# Shaping a Helical Binder for a Surface Both Greasy and Charged

The target was a Sel1-like repeat-containing serine/threonine protein kinase from Catenulispora, or possibly one domain of it. The binder was a 63-residue helical miniprotein.

The site posed a mixed chemical problem. Target residues Ala89, Phe108 and Val111 offered nonpolar surface, but Glu96, Arg97 and Asp105 brought charge close by, and Gln93 sat among them as a polar residue with a broad side to cover. A binder had to bury grease without stranding charge.

Target sequence: MWHLHEQEHIARWQAAAADGDIEAMLHLAHAAKHHDPAEAERWLRTATDLGSLEAAHKLGVMLCHRGDPETGEDFVHRAAIGGYQDAIATMGQFCERRGDLEGADAWFCKVSADDDSS

Starting binder sequence: PTKEDVKEIIRELRENYKATRDLAELIDLYRAYAREIRGEGDEEIAQFFVDAFFPLLLDLLSQ

Folding the sequences together gives this model.
């Protein structure tokens, strides 16, 4: 009984994602990230292609953890340009690590000005 | 500051974020510590702090 309920939940997300529902893709990616990271990546790439800034940031961080920081930073940068706060903070740290203190400050100030500071 | 001092600061930053879930506050605290550490003039320790914060940030944001 409980297994059937969970399978119906996943099946509904899969159907919605097939119809272009970005939130369903993010749910499927989250559900898969620990046991099937390749599936999680595929859903994040699809959602990113459809314009999801959250998906772009999550994909970028995943790629950084996997040892592909050049590709990962590109995705984070795209999310940050779009205004996604977690990505803006991540970009600031990328700049600081390479010694670009002016660039880091410019990014970090955007985090302090809007969402999470209030 | 020593490397052990920096490690303690990193633990404090992690605890603060876990308690507040406030990204802007985390970044403000990090920047304040980074400025203080750089002001001491030890570039090795300043770089050690920046390098220690990066994996912390990625870990906290990947939850």
């Amino acid at each position: 009984m409980w297994h059937l309920h969970e399978q119906e939940h996943i099946a509904r997300w899969q159907a919605a994602a097939a119809d272009g529902d970005i939130e369903a893709m993010l749910h499927l990616a989250h559900a898969a990230k620990h046991h099937d990271p390749a599936e999680a990546e595929r859903w994040l790439r699809t959602a990113t292609d459809l314009g999801s800034l959250e998906a772009a940031h999550k994909l970028g961080v995943m790629l950084c953890h996997r040892g592909d920081p050049e590709t990962g930073e590109d995705f984070v940068h795209r999310a940050a340009i779009g205004g996604y706060q977690d990505a803006i903070a991540t970009m600031g740290q990328f700049c600081e690590r390479r010694g670009d203190l002016e660039g880091a400050d410019a990014w970090f100030c955007k985090v302090s000005a809007d969402d999470d500071s209030s | 500051p020593t490397k052990e001092d920096v490690k303690e600061i990193i633990r404090e930053l992690r605890e603060n974020y876990k308690a507040t879930r406030d990204l802007a506050e985390l970044i403000d605290l990090y920047r304040a510590y980074a400025r203080e550490i750089r002001g001491e003039g030890d570039e090795e320790i300043a770089q050690f702090f920046v390098d220690a914060f990066f994996p912390l940030l990625l870990d906290l944001l990947s939850q």

In the starting model, binder helix 2 supplied Leu23, Ala24, Ile27, Asp28, Tyr30, Arg31 and Arg38. Helix 3 supplied Val50, Asp51, Phe53, Phe54, Leu57, Leu58 and Leu61. Structures and outcomes alike were computed, by comparing how a structure prediction model scored each interface; nothing was measured. Each mutant was built from the best design so far, the incumbent, which at first was the starting design.

## 1. R31Y/V50Y

Binder Arg31, on helix 2, formed a salt bridge with target Asp105 and lay against Phe108. Binder Val50, on helix 3, packed against target Glu96 and Arg97, while its backbone hydrogen-bonded to Gln93.

Computed binding went down sharply, and the incumbent stayed. The model could not place the mutant confidently, so there were no new contacts to read. A likely factor was the loss of positive charge opposite Asp105, though V50Y may have contributed.

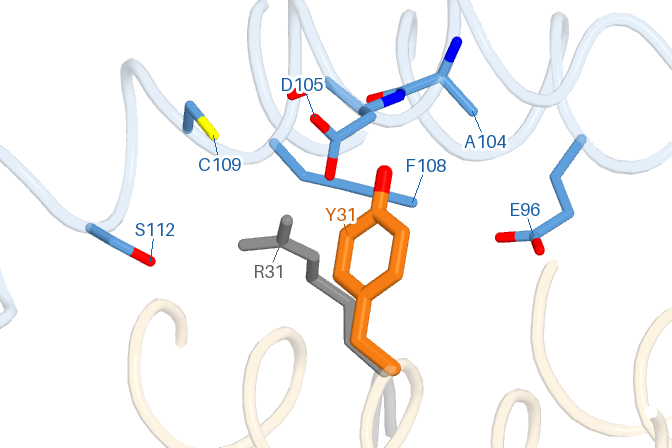
R31Y in orange over the old side chain in gray, laid onto the earlier design's pose, with target residues including Asp105 and Phe108 in blue. These views use one predicted model apiece and draw its polar contacts as dashes; the text counts only contacts that most of the models share.

## 2. A24Y/R31H/R38N

Binder Ala24 made a small contact with target Val111. Arg31 paired with Asp105, and Arg38, further along helix 2, formed a salt bridge with Glu96 and packed on Leu101.

By the model, this mutant was much less likely to bind, and the incumbent was kept. Its pose was too uncertain to interpret. Histidine is mostly neutral and asparagine is uncharged, so both salt bridges were probably weakened or lost; the large Tyr24 cannot be ruled out as a cause.

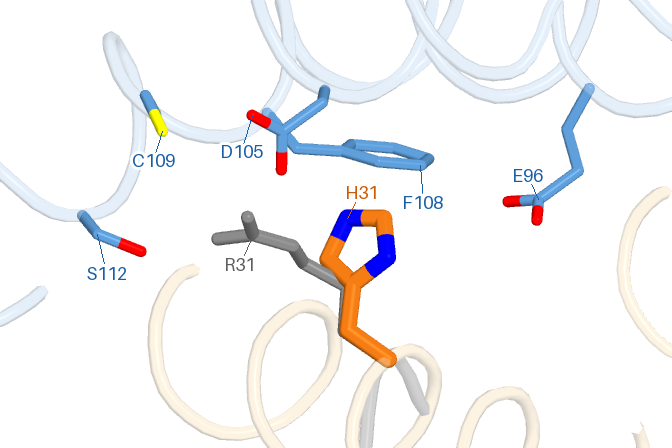
R31H laid onto the earlier design's pose, with target Glu96, Asp105, Phe108, Cys109 and Ser112.

## 3. R31Y/A34E/L57W

Arg31 again gave up its place beside Asp105. Binder Ala34 only grazed target Glu96, and Leu57, on helix 3, packed against Gln93.

Predicted affinity fell a long way, leaving the incumbent in place. No reliable contacts emerged. One plausible reason was that Glu34 put a negative charge near the negative Glu96, but the three mutations were not separated.

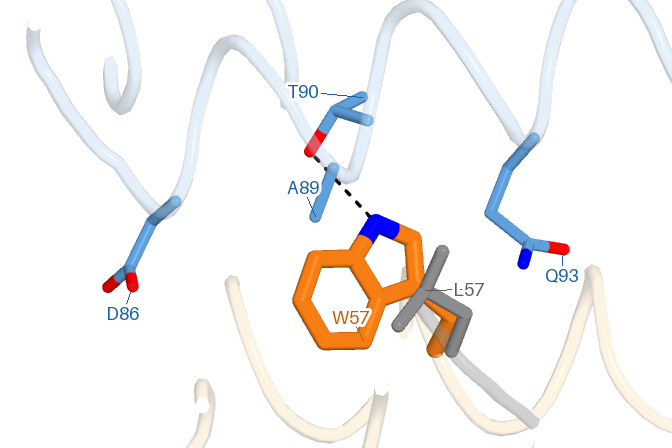
L57W beside target Asp86, Ala89, Thr90 and Gln93.

## 4. I27V/R38K/V50Y

Binder Ile27 covered target Ala89, Phe108 and Val111. Arg38 held Glu96, and Val50 sat by Glu96 and Arg97. Two of these mutations were mild: valine stayed nonpolar and lysine stayed positive.

Even so, computed binding dropped heavily, and the incumbent survived. The predicted pose was not trustworthy. Tyrosine is much bulkier than valine, so crowding at position 50 was a reasonable suspicion, not a demonstrated cause.

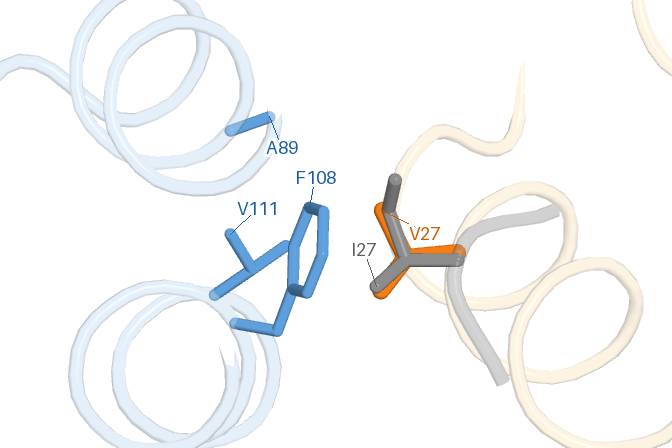
I27V with target Ala89, Phe108 and Val111.

## 5. D51S/F54D

On helix 3, binder Asp51 formed a salt bridge with target Arg97, while Phe54 packed across Gln93, Phe94 and Arg97.

The mutant was less likely to bind, by the model, a plain loss though not a collapse. The incumbent remained. Ser51 made no steady contact. Asp54 formed its own salt bridge with Arg97 and still touched Gln93, but contact with Phe94 disappeared. The new charge pair probably did not make up for the lost aromatic surface.

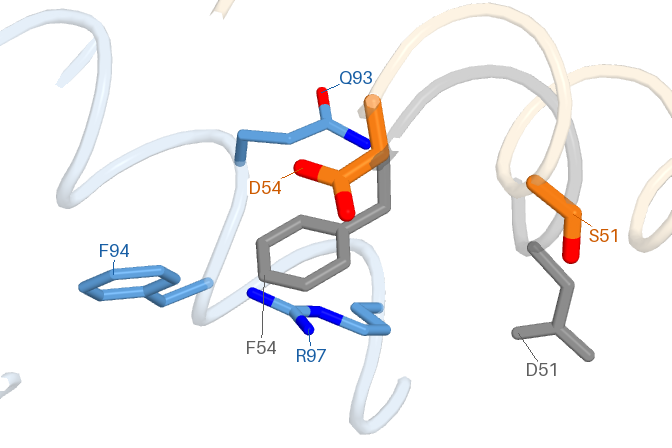
F54D and D51S near target Gln93, Phe94 and Arg97.

## 6. R38D/L57A

Arg38 paired with target Glu96 and packed on Leu101; Leu57 covered part of Gln93. The mutant reversed the charge at one position and trimmed the side chain at the other.

Predicted affinity fell steeply, so the incumbent carried on. The model settled on no dependable pose. Asp38 would have faced Glu96 with like charge, a likely source of repulsion, while Ala57 offered less nonpolar surface.

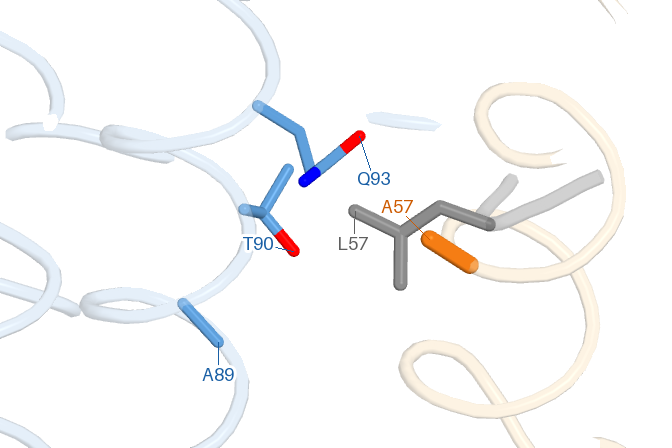
L57A with target Ala89, Thr90 and Gln93.

## 7. D28E/F54R

Binder Asp28 hydrogen-bonded to target Ser112, and Phe54 lay on Gln93, Phe94 and Arg97.

Down went computed binding, by a large margin, and the incumbent held. Glu28 lost the steady contact with Ser112. Arg54 still packed on all three of Phe54's neighbors, but now sat close to Arg97. Repulsion between the two positive charges probably hurt, alongside whatever D28E cost.

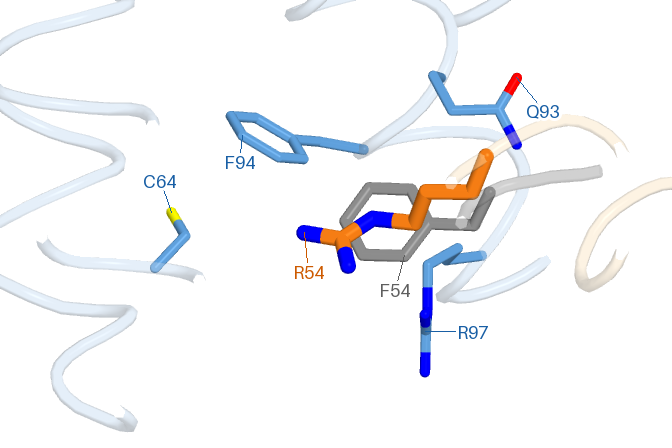
F54R near target Cys64, Gln93, Phe94 and Arg97.

## 8. Y30I/A34V/L57E

Binder Tyr30 hydrogen-bonded to target Glu96 and packed on Glu96 and Phe108. Ala34 sat at the edge of Glu96, and Leu57 packed on Gln93.

By the model, binding became far less likely; the incumbent was unchanged. The contacts could not be resolved. Isoleucine's side chain cannot hydrogen-bond, so the link to Glu96 was presumably lost, while L57E also replaced a nonpolar group with a charge.

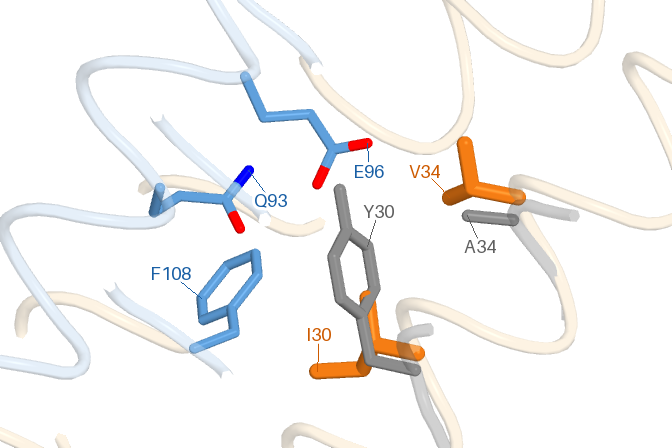
Y30I and A34V laid onto the earlier design's pose, with target Gln93, Glu96 and Phe108.

## 9. A24G/I27L/D28Q

Three neighbors on helix 2 changed together. Ala24 touched target Val111, Ile27 covered Ala89, Phe108 and Val111, and Asp28 hydrogen-bonded to Ser112.

Predicted affinity fell severely, and the incumbent stayed. Leu27 kept every contact of Ile27. Gly24, however, had only faint contact with Val111 and Asp115, and Gln28 had no steady partner. The loss therefore probably lay more with positions 24 and 28, though the two were not tested apart.

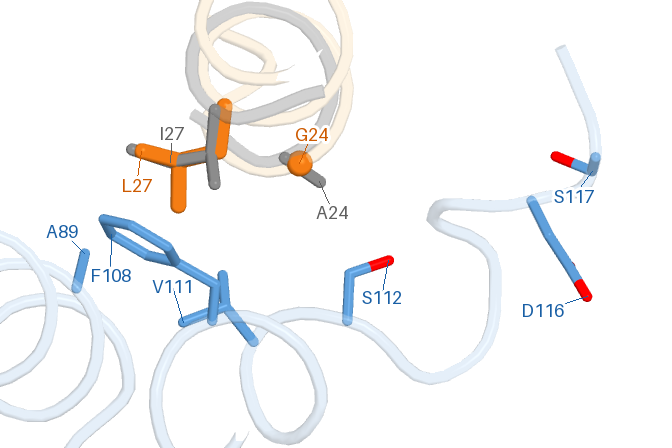
I27L and A24G with target Ala89, Phe108, Val111, Ser112, Asp116 and Ser117.

## 10. Y33H/L57F

Binder Tyr33, on helix 2, had no steady target contact. Leu57 packed on Gln93 alone.

Computed binding went up clearly, and this mutant became the incumbent, carrying both His33 and Phe57 forward. Phe57 reached target Ala89 and Thr90 as well as Gln93, and Tyr30 gained packing on Gln93. Val50's backbone hydrogen bond to Gln93 was lost. Phenylalanine's larger nonpolar surface may explain the gain, but His33 touched nothing and its share was unknown.

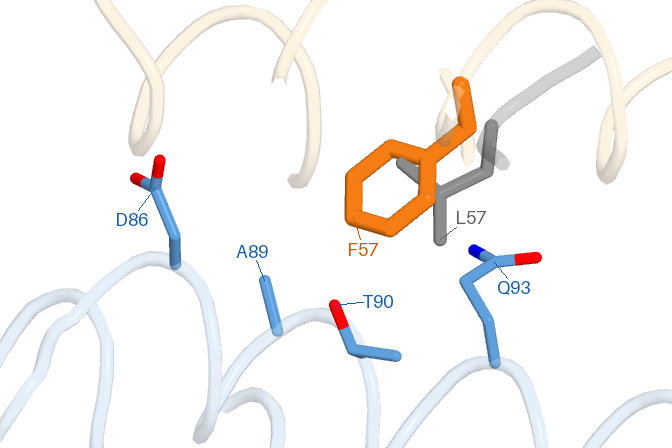
L57F with target Asp86, Ala89, Thr90 and Gln93.

## 11. V50E/F53E

In the new incumbent, Val50 still packed on target Glu96 and Arg97, and Phe53 lay against Gln93. Both became glutamate.

Predicted affinity fell drastically, so the incumbent was retained. No pose could be relied on. Glu50 would have brought negative charge beside Glu96, a probable penalty even with Arg97 nearby.

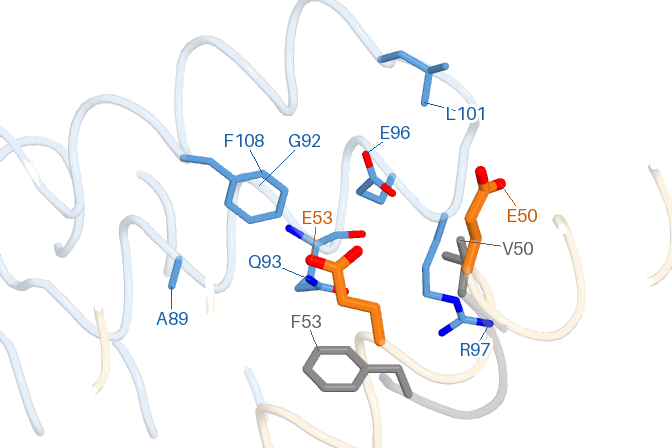
F53E and V50E laid onto the earlier design's pose, with target residues including Gln93, Glu96 and Arg97.

## 12. P55K/F57L/L61F

Binder Pro55 had no steady contact. Phe57 packed on target Ala89, Thr90 and Gln93, and Leu61, near the end of helix 3, packed on His57 and Asp86. F57L restored the original leucine.

The mutant was more likely to bind, by the model, and plainly so. It became the incumbent, with Lys55, Leu57 and Phe61 carried forward beside His33. Leu57 returned to Gln93 alone, while Phe61 kept both of Leu61's partners. Tyr30 gained a hydrogen bond to Gln93, and Val50's backbone bond to Gln93 returned. The stronger polar contact with Gln93 may have helped; no single mutation could be credited.

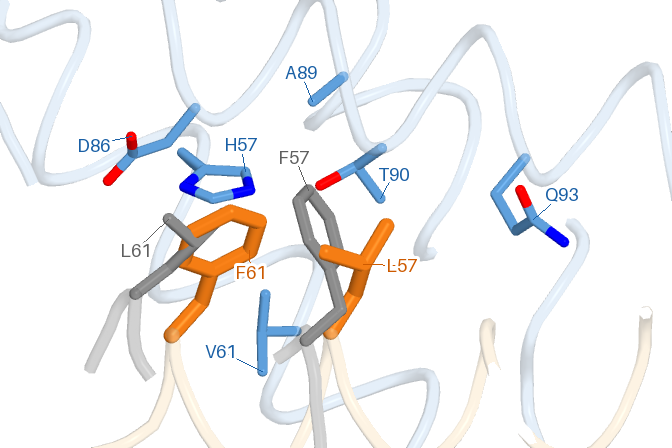
L61F and F57L with target His57, Val61, Asp86, Ala89, Thr90 and Gln93.

## 13. Y17L/Q47W/F54D

Binder Tyr17, on helix 1, was away from the target. Gln47 lightly touched target Arg97, and Phe54 packed on Gln93, Phe94 and Arg97.

Computed binding went down greatly; the incumbent remained. Trp47 packed on Arg97, and Asp54 formed a salt bridge with it, yet contact with Phe94 was gone. Tyr30 also lost its contacts with Gln93, and Leu23 lost Ala89. As before with F54D, added charge probably replaced aromatic cover poorly.

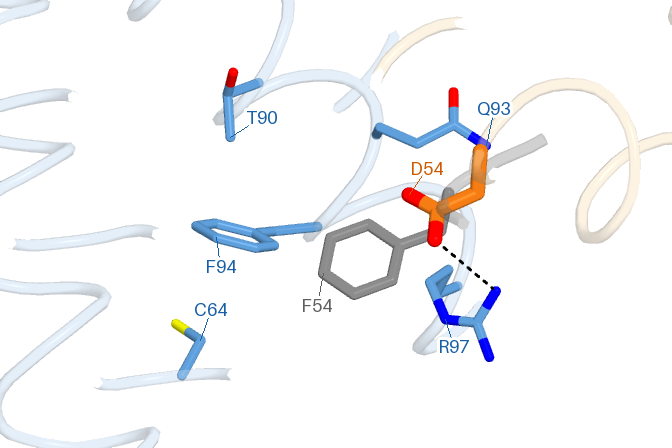
F54D with target Cys64, Thr90, Gln93, Phe94 and Arg97.

## 14. Y30M/A34V/S62V

Tyr30 now hydrogen-bonded to target Gln93 and Glu96 and packed on both, plus Phe108. Ala34 skimmed Glu96, and Ser62's backbone hydrogen-bonded to Lys33.

Predicted affinity fell far, and the incumbent was kept. Met30 packed only on Phe108. Val62 lost the Lys33 bond, though Phe61's backbone gained one to Lys58. Methionine's lack of a hydroxyl likely accounted for Tyr30's missing hydrogen bonds.

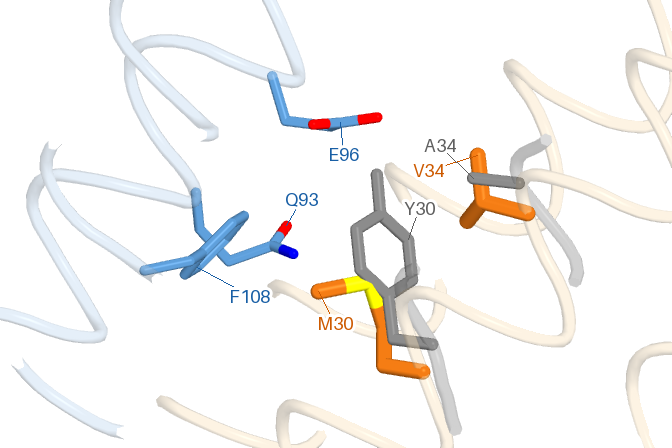
Y30M and A34V with target Gln93, Glu96 and Phe108.

## 15. L23Y/Q47R/L57F

Binder Leu23 packed on target Gln85, Ala89 and Val111. Gln47 brushed Arg97, and Leu57 packed on Gln93.

The model made this mutant much less likely to bind, so the incumbent stood. It gave no firm contacts. Arg47 may have met like charge at Arg97, but the larger, more polar Tyr23 was another candidate.

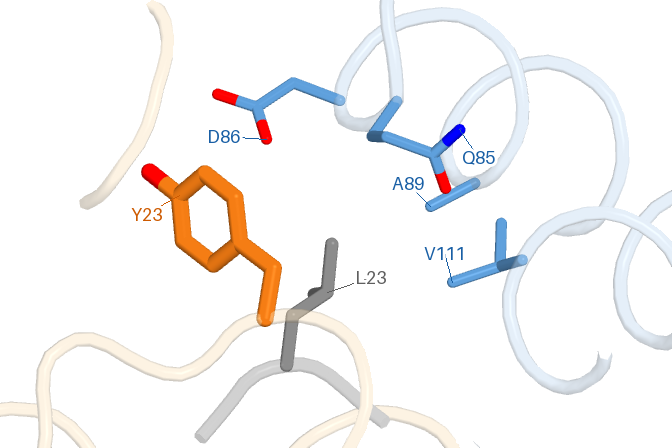
L23Y with target Gln85, Asp86, Ala89 and Val111.

## 16. A34V/F53V

Ala34 had only slight contact with target Glu96. Phe53 packed on Gln93, and valine offered a smaller nonpolar replacement.

Predicted affinity held essentially level, and the incumbent was not replaced. Val34 still grazed Glu96, and Val53 still packed on Gln93. Keeping nonpolar contact at position 53 was probably enough.

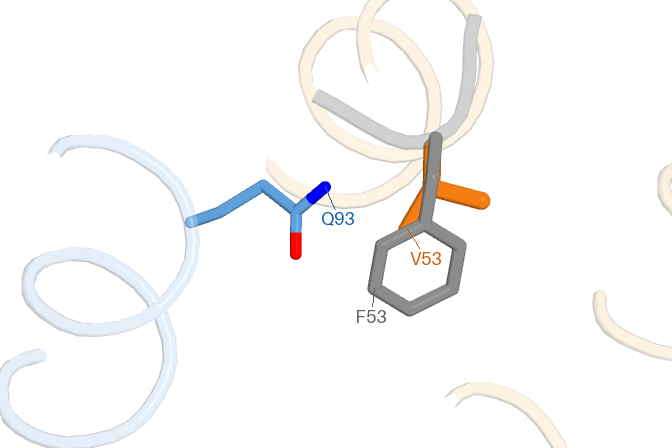
F53V with target Gln93.

## 17. I27D/Y30L/V50Y

Ile27 packed on target Ala89 and Phe108. Tyr30 bonded to Gln93 and Glu96, and Val50 combined side-chain packing with its backbone bond to Gln93.

Computed binding sank dramatically, leaving the incumbent in place. The interface could not be modelled with confidence. Asp27 would have set a charge against nonpolar surface, a probable cost, with the other two mutations confounding the result.

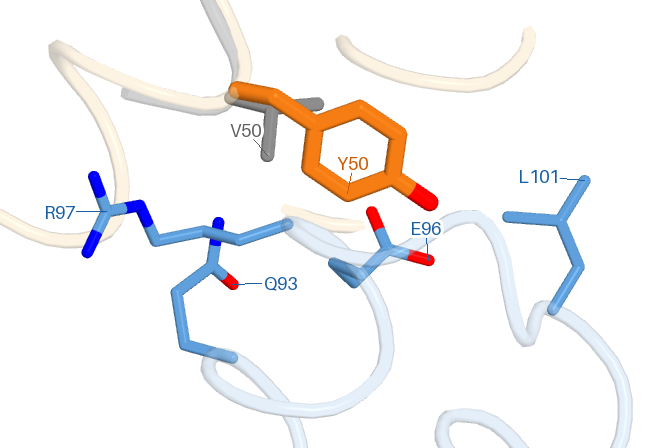
V50Y laid onto the earlier design's pose, with target Gln93, Glu96, Arg97 and Leu101.

## The final design

The overall best was the mutant from trial 12. It differed from the start by Y33H, P55K and L61F, and its predicted affinity was far higher.

Final binder sequence: PTKEDVKEIIRELRENYKATRDLAELIDLYRAHAREIRGEGDEEIAQFFVDAFFKLLLDLFSQ

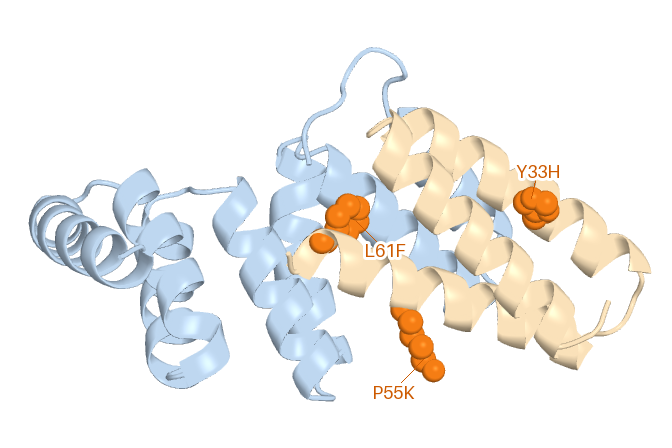
The whole final complex, with the target pale blue, the binder pale orange and the side chains that differ from the start as orange spheres.

## What this target wants from a binder

The predictions favored a nonpolar strip on helix 2, with Leu23 and Ile27 over target Ala89 and neighboring surface. Tyr30 needed both its ring and its hydroxyl: Ile, Leu and Met all appeared in losing mutants. Arg31 and Arg38 suited Asp105 and Glu96, and every replacement there came with a large loss, even R38K, though always alongside other mutations.

On helix 3, they favored Val50 beside Glu96 and Arg97, Asp51 paired with Arg97, and an aromatic Phe54 across Gln93, Phe94 and Arg97. Position 53 accepted Phe or Val. Position 57 favored a nonpolar side chain, with Leu or Phe dependent on context, and Phe61 suited His57 and Asp86 within the winning combination.

The predictions advised against negative charge near Glu96, extra positive charge near Arg97, and trading Phe54 for a salt bridge. Ala24 and Asp28 were best left alone, more tentatively: their changes were never isolated, and Asp28's bond to Ser112 was absent from the final model. The benefits of His33 and Lys55, which had no steady target contacts when introduced, remained unexplained.